Reshaping an antibody against an ABM domain protein

A glutamate stands out among the oily side chains on the strands of this site, with a histidine nearby on a helix. It belongs to the target, an ABM domain-containing protein from Flavobacteriales. Nothing here has been tested at the bench: the structures and all changes in binding are computed.

Target sequence: MNRLYIVALFHFKENYLDEALQLLEKLVAGTRKEEGCLQYDLVEDVDNKGIFFLMELWETAELHRQHSASEHLSEFRKNAAPLFESSTEVYRGSKVF

The binder is an antibody Fv with a heavy chain (HC) and a light chain (LC), starting as: VH: QVQLVQSGAEVKKPGASVKVSCKASGYSSTIYEMNWMRQAPGQGLEWMGWIDALIDEITYADKFQGRVTFTLDTSISTAYMELSRLRSDDTAVYYCARIDQRDGALAYWGQGTLVTVSS VL: DVVMTQSPLSLPVTLGQPASISCRSSQSLLDSYFRILLHWYLQKPGQSPQLLIYLASNRASGVPDRFSGSGSGTDFTLKISRVEAEDVGVYYCMQAVEFPHTFGQGTKLEIK

Backbone model:
């Protein structure tokens, strides 16, 4: 069974960071309760204000797809859309070592 | 630097099967996923489905469900698409393509394989 | 299935003039990570398709800056600021937000 690693890069408008973090806190809390969520950590870039990495580990790709349909993600998607400075980057992988 | 090379053209009779290969080469040629498309003569592109061994997923478009099988042989960097119970309207150029993992776009395409189904 | 509708399907253009191709989806193409999963491909005569624009507005490597993509929600546009002879071919939009992934019907660009 292959675990799915994801790194998502979020770049928020600097003057909306407090609002973005409130929304992300709710997203993280809801997601950590989901079946198959093994890691879901928000990490801030040490050099670039407003840039965050969402570090995800999922038991299976199927469980991650169920997360994509979750209510707390839907709420995040709706409310956070106007807060982004630039496009999200997403990297998907599996463990090599 | 990644190159996808597909097997050669095939002529088949209705009711037969065809297996198209798609081999990756180049420095980072290990494949874990492959998309398959087809294009009937004079027509547009049609997505047939996808195999991704990294996330344990195989998805076939409904139109091909039950007739198509995707496989990967990672030891030789080769993906396969097998289509069974061929009909004349399966005559098309079949393409393999790999995504760029960062954006999911079909960044690397094979040269295409013409499969002709005629009685 | 997500329906992708292109217009026009046939686009004769005078060399050096601009061209614009519309693509409309039957639903939003925004994914869980706020990416717009809409890509544009060009198939030149006798060739395999090649990626032009990814995620609605980003040019693929090697694509001239006369090509640009825009749009959000369900309405997307590919623009060529000045058409050159090498731009002849069929242009496809594709959504990758839901399975099955689907293409538009194609827009055949020709020099008149």
């Amino acid at each position: 069974m292959n675990r799915l690693y994801i790194v998502a890069l979020f770049h928020f408008k600097e003057n909306y960071l407090d609002e973005a973090l409130q929304l992300l806190e709710k997203l993280v809390a809801g997601t950590r309760k989901e079946e198959g969520c093994l890691q879901y950590d928000l990490v801030e870039d040490v050099d670039n204000k407003g840039i965050f990495f969402l570090m995800e580990l999922w038991e299976t790709a199927e469980l991650h797809r169920q997360h994509s349909a979750s209510e707390h993600l839907s709420e995040f998607r709706k409310n956070a859309a106007p807060l982004f400075e630039s496009s999200t980057e997403v990297y998907r992988g599996s463990k090599v070592f | 630097q990644v190159q996808l090379v597909q097997s050669g053209a095939e002529v088949k009779k209705p009711g037969a099967s065809v297996k198209v290969s798609c081999k990756a080469s180049g420095y980072s040629s290990t494949i874990y996923e492959m998309n398959w498309m087809r294009q009937a003569p004079g027509q547009g592109l049609e997505w047939m489905g996808w195999i991704d061994a990294l996330i344990d997923e195989i998805t076939y478009a409904d139109k091909f469900q039950g007739r198509v099988t995707f496989t990967l042989d990672t030891s030789i960097s080769t993906a396969y698409m097998e289509l069974s119970r061929l009909r004349s309207d399966d005559t098309a150029v079949y393409y393999c393509a790999r995504i760029d993992q960062r954006d999911g776009a079909l960044a690397y395409w094979g040269q295409g394989t013409l499969v002709t189904v005629s009685s | 299935d997500v329906v992708m509708t292109q217009s026009p399907l046939s686009l004769p253009v005078t060399l050096g003039q601009p061209a614009s191709i519309s693509c409309r989806s039957s639903q939003s193409l925004l994914d869980s990570y706020f990416r717009i999963l809409l890509h544009w491909y060009l198939q030149k005569p006798g060739q395999s398709p090649q990626l032009l624009i990814y995620l609605a507005s980003n040019r693929a490597s090697g694509v001239p800056d006369r090509f640009s993509g825009s749009g959000s929600g369900t309405d997307f546009t590919l623009k060529i600021s000045r058409v050159e002879a090498e731009d002849v071919g069929v242009y496809y939009c594709m959504q990758a937000v839901e399975f099955p992934h689907t293409f538009g019907q194609g827009t055949k660009l020709e020099i008149k």

Numbering is sequential along each chain, not by an antibody scheme. Each mutant is built on and compared with the best design so far, the incumbent.

1. What does LC F34Y do to a CDR-L1 phenylalanine that nestles against target F76, R77, A80, A81 and F84? Predicted affinity decreases sharply, and the starting design stays. No reliable pose emerges, but the added hydroxyl may not fit in this largely nonpolar patch.

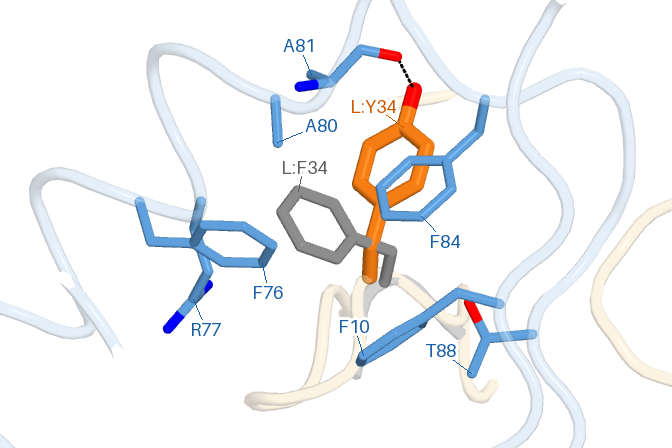
LC F34Y near target F76, R77 and F84, with the old side chain gray, the new one orange and target residues blue. In every panel, a dashed line is a polar contact in that particular model; some don't hold up in repeat predictions, and the text doesn't count them.

2. How does LC Y33S fare? This tyrosine touches target I6, A8, F10 and V90, hydrogen-bonds to E56 and H64, and bonds through its backbone to T88. The mutant is predicted to bind far more weakly and is dropped. Its placement is uncertain, though serine is probably too short to fill the pocket or reach its polar partners.

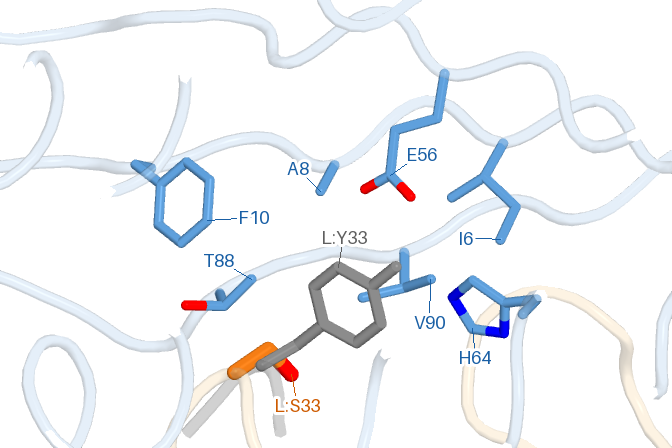
LC Y33S, laid onto the earlier design's pose, among target F10, E56 and H64.

3. What happens with HC R102K, where a CDR-H3 arginine rests on target Y91? Predicted affinity is about the same, so the incumbent stays. The lysine makes no steady contact, suggesting that the arginine's contribution is small.

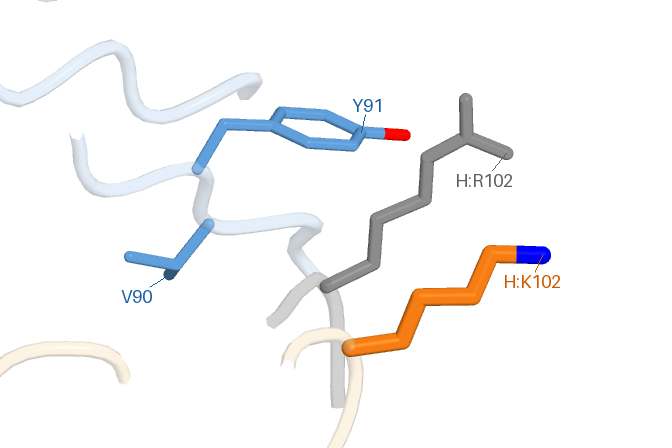
HC R102K beside target V90 and Y91.

4. What about LC S32H with LC R35I, replacing a serine hydrogen-bonded to target S68 and an arginine lying against target V90? The pair is predicted to bind worse and is set aside. There is no dependable pose to inspect; histidine's bulk or isoleucine's shorter reach could be responsible.

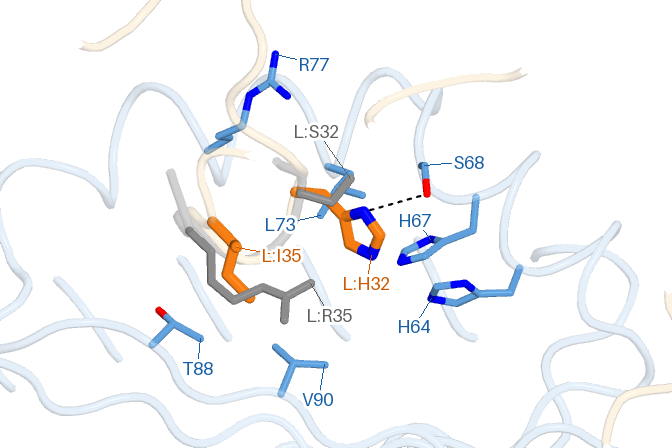
LC S32H and R35I near target S68, L73 and V90.

5. How do LC Y33M and LC F34P affect the design, replacing the rings that meet target E56 and F84, respectively? The predicted loss is large, and neither is kept. The binding geometry is unresolved, but methionine cannot reproduce the tyrosine's hydroxyl bonds, and proline may distort the loop.

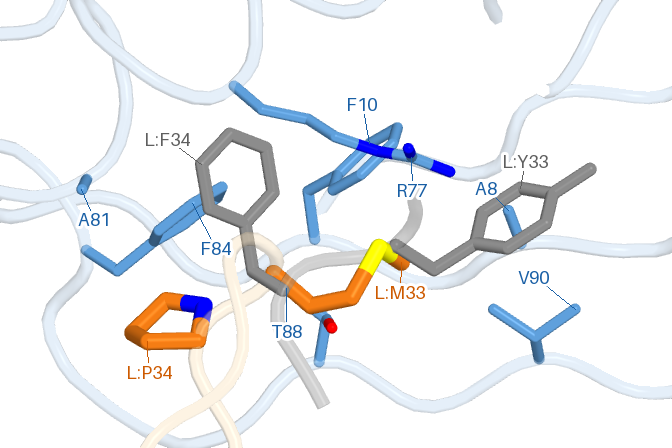
LC Y33M and F34P near target F10, R77 and F84.

6. What comes of LC F34I with LC R35N, where the old side chains touch the target's F76 to F84 patch and V90? Predicted affinity decreases steeply, leaving the incumbent in place. With no trustworthy pose, lost packing at either position is only a plausible explanation.

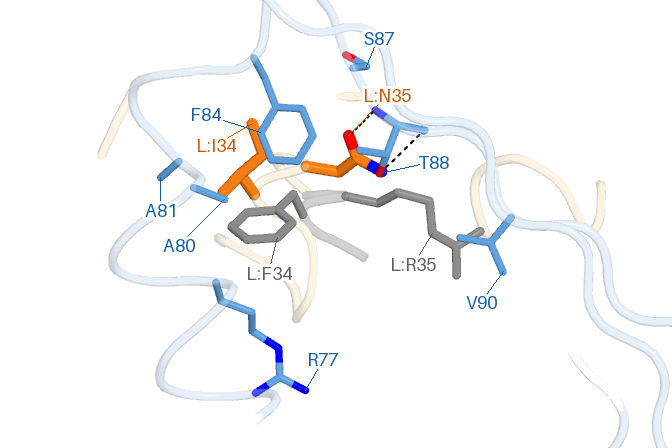
LC F34I and R35N near target R77, F84 and V90.

7. What if HC D56S, at an aspartate bonded to the backbone of target N2, accompanies LC Y33H in the pocket holding target E56 and H64? This mutant is predicted to bind much worse and is discarded. It cannot be placed confidently. Histidine may fall short of the tyrosine's partners, although the two mutations cannot be separated.

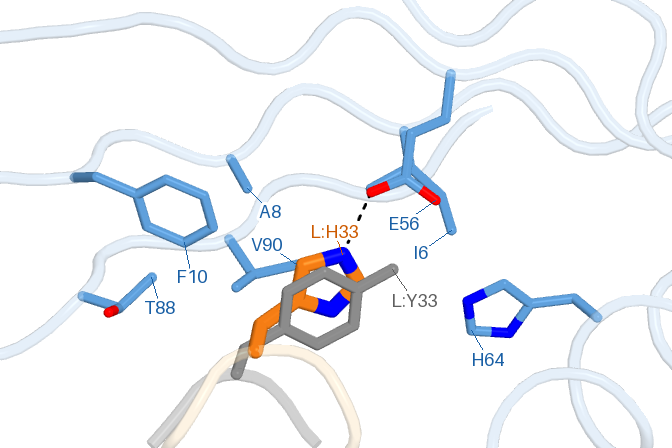
LC Y33H among target F10, E56 and H64.

8. How does CDR-H2 respond to HC I55Y and HC E57Y, given that the isoleucine touches target A61 and the glutamate forms a salt bridge with target R65? Predicted binding is essentially unchanged, and the incumbent remains. HC Y55 meets target L4 and A61 and bonds to the G93 backbone, while HC Y57 lies against target R65. These contacts may offset the loss of the salt bridge and of HC D56's bond to target N2.

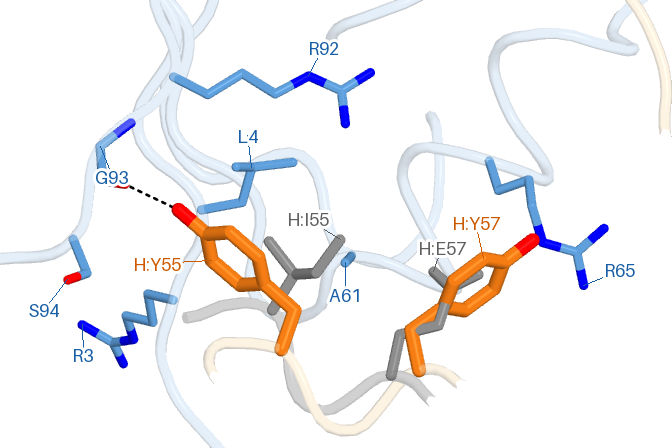
HC I55Y and E57Y near target L4, A61, R65 and G93.

9. What follows from HC E57D, shortening the partner of target R65, plus LC S28T, at a position without steady contact? There is no real predicted change, and neither is adopted. Aspartate keeps the salt bridge, probably because the flexible arginine can meet either acid.

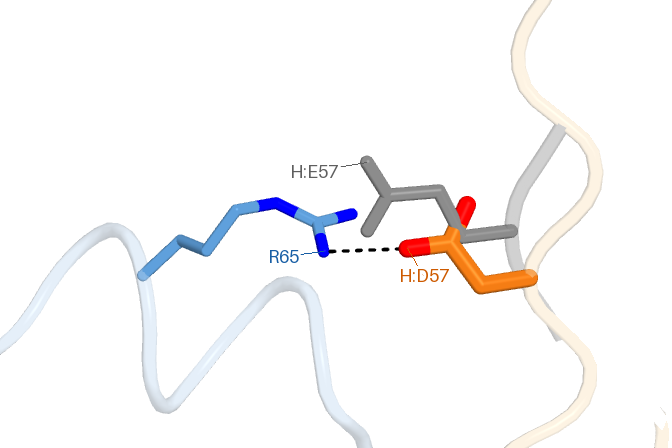
HC E57D beside target R65.

10. Where do LC Y33V and LC F34V lead, replacing the rings against target F10 and F76, respectively? They bring a large predicted loss and are dropped. No clear pose results; small, branched valines may leave space unfilled or change the loop's shape.

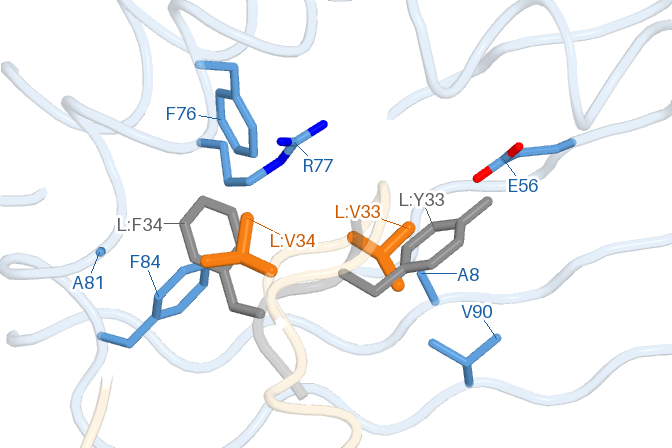
LC Y33V and F34V near target E56, F76 and F84.

11. And LC Y33I with LC F34V, at the same rings facing target F10 and F76? This pair is also predicted to bind far more weakly, so the incumbent holds. The pose is again uncertain. Isoleucine offers neither a ring nor a hydroxyl, and hydrophobicity alone seems insufficient here.

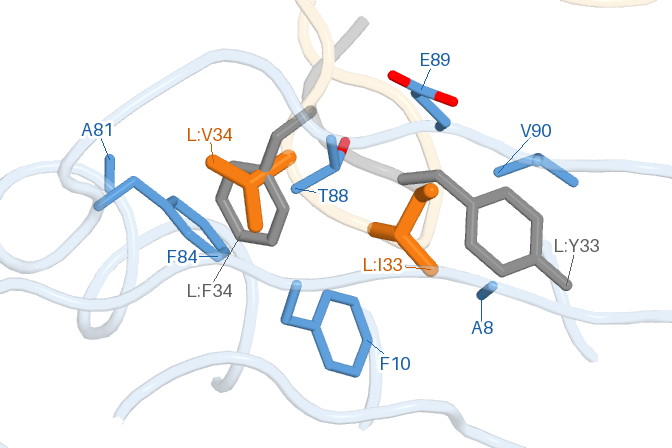
LC Y33I and F34V near target A8, F10 and F84.

12. What does LC Y33D do in place of the tyrosine bonded to target E56 and H64? Predicted affinity decreases greatly, and tyrosine stays. No convincing pose is available, but a short acid would probably be poorly accommodated in an oily pocket that already holds a glutamate.

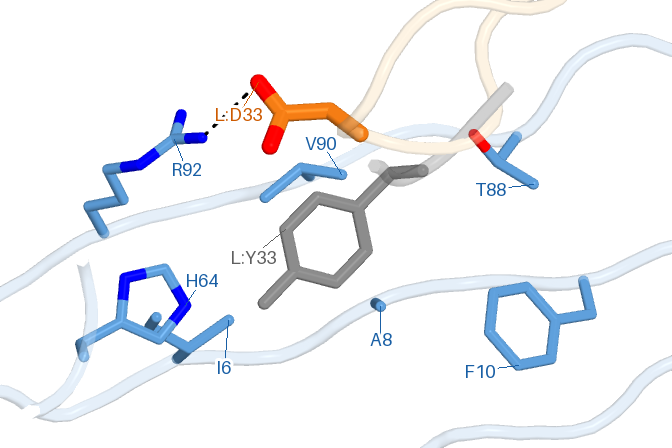
LC Y33D among target I6, F10 and H64.

13. How does HC R102K, at the contact with target Y91, combine with LC F34N, at the ring against target F76, R77, A80, A81 and F84? The mutant is predicted to bind far more tightly and becomes the incumbent. LC N34 hydrogen-bonds to the target's R77 backbone while touching R77 and F84. HC K102 meets target E89 and Y91 and makes a backbone-to-backbone bond with V90. HC L54 now touches target R92, and HC Q101 touches target Y91 and bonds to the R92 backbone, though HC D56 loses its bond to the target's N2 backbone. Since the lysine alone changed little, the asparagine appears decisive, at least alongside it. Its compact amide may let the antibody settle closer to the strand.

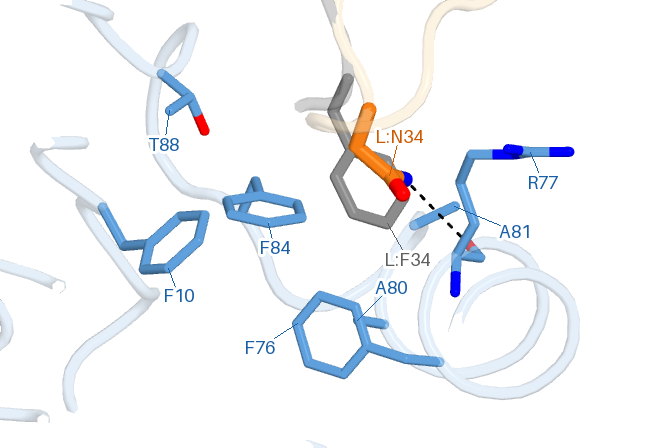
LC F34N near target R77, A81 and F84.

14. What is the effect of HC Y32S, at a CDR-H1 position with no steady contact, together with HC L54V, at a leucine touching target R92 and S94? Predicted affinity increases, and both are carried forward. HC S32 still has no stable partner, and HC V54 touches only target R92, so the contacts do not explain the gain.

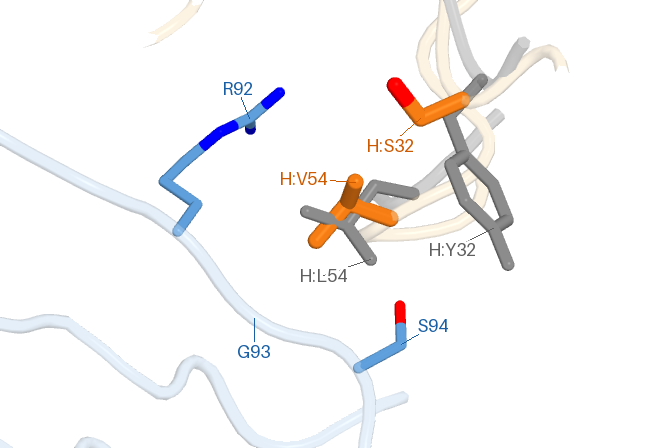
HC L54V and Y32S, with target R92, G93 and S94.

15. What happens with HC D56S and LC N34F, where the aspartate now bonds to target N2 and the asparagine to the target's R77 backbone? A large predicted loss follows, and the incumbent stands. HC S56 still bonds to target N2, as does the HC V54 backbone now. The phenylalanine regains its old packing without the asparagine's bond, while HC V54, I55 and K102 lose touch with target R92, A61 and E89, respectively. The ring may be shifting the whole antibody, although the serine could share the blame.

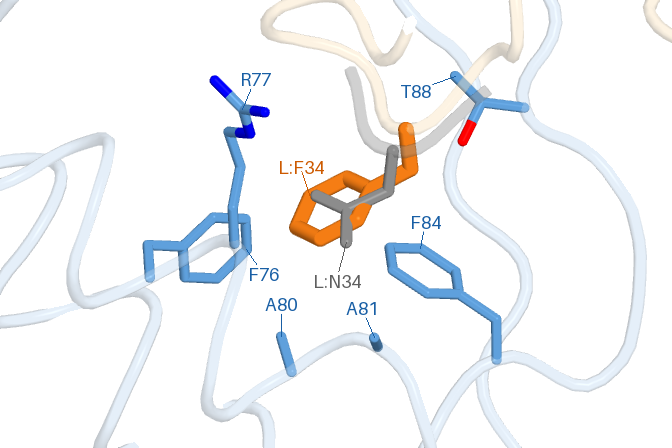
LC N34F near target F76, R77 and F84.

16. Does HC D103L matter, at a CDR-H3 aspartate without steady target contact? It is predicted to bind better and takes over as the incumbent. Leucine makes no lasting contact either, and HC K102 loses its backbone bond to target V90. The contacts offer no explanation, though altered loop shape or removal of a negative charge might contribute.

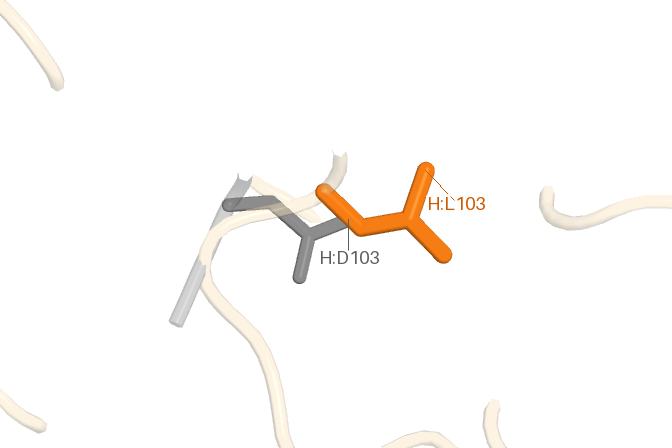
HC D103L, with no target residue close enough to draw.

17. What about HC V54L with HC K102R, where valine touches target R92 and lysine touches target E89 and Y91? Predicted affinity barely moves, and the incumbent is retained. Leucine adds back target S94, and arginine keeps the lysine's partners, suggesting that both positions tolerate similar side chains.

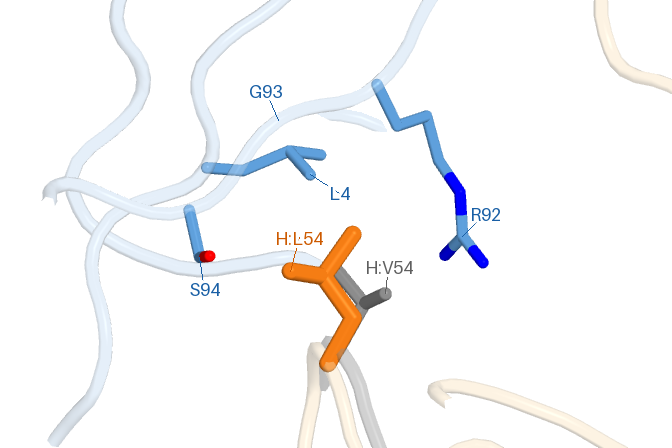
HC V54L near target R92 and S94.

The best design overall is mutant 16, which is predicted to bind far more tightly than the start and has a confidently modelled interface. It carries HC Y32S, L54V, R102K and D103L, plus LC F34N.

Final sequence: VH: QVQLVQSGAEVKKPGASVKVSCKASGYSSTISEMNWMRQAPGQGLEWMGWIDAVIDEITYADKFQGRVTFTLDTSISTAYMELSRLRSDDTAVYYCARIDQKLGALAYWGQGTLVTVSS VL: DVVMTQSPLSLPVTLGQPASISCRSSQSLLDSYNRILLHWYLQKPGQSPQLLIYLASNRASGVPDRFSGSGSGTDFTLKISRVEAEDVGVYYCMQAVEFPHTFGQGTKLEIK

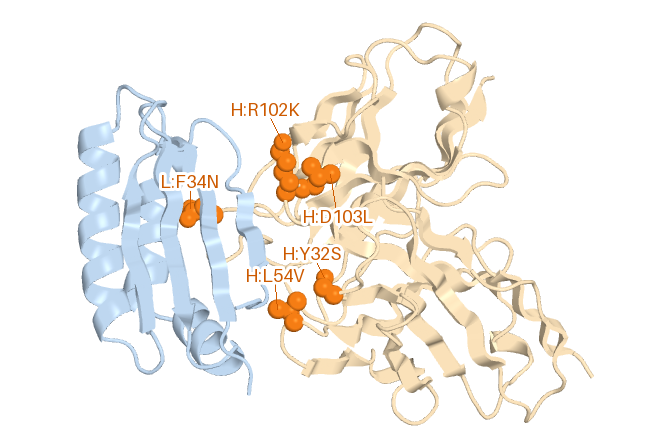
The whole final complex, with the target pale blue, the binder pale orange and side chains that differ from the start as orange spheres.

What does this target want from a binder? The predictions favor tyrosine at LC 33, where one side chain both fills a hydrophobic pocket and bonds to target E56 and H64. At LC 34 they favor asparagine, tested alongside HC K102 or R102, which bonds to the target's R77 backbone although it touches fewer residues than phenylalanine. The flanking LC S32 and R35 are worth keeping, though they were never changed singly.

On the heavy chain, the favored design engages the target's E89 to R92 strand through HC Q101, a long basic side chain at HC 102, an aliphatic one at HC 54, and a salt bridge from HC D52 to target R92. HC 55 and 57 appear more permissive. Leucine is preferred to aspartate at HC 103, and HC S32 with V54 brings a predicted gain, in both cases for unclear reasons. The predictions argue against replacing LC Y33 or placing an aromatic ring at LC 34, and every pair that puts proline, valine or isoleucine at LC 34 also brings a large predicted loss.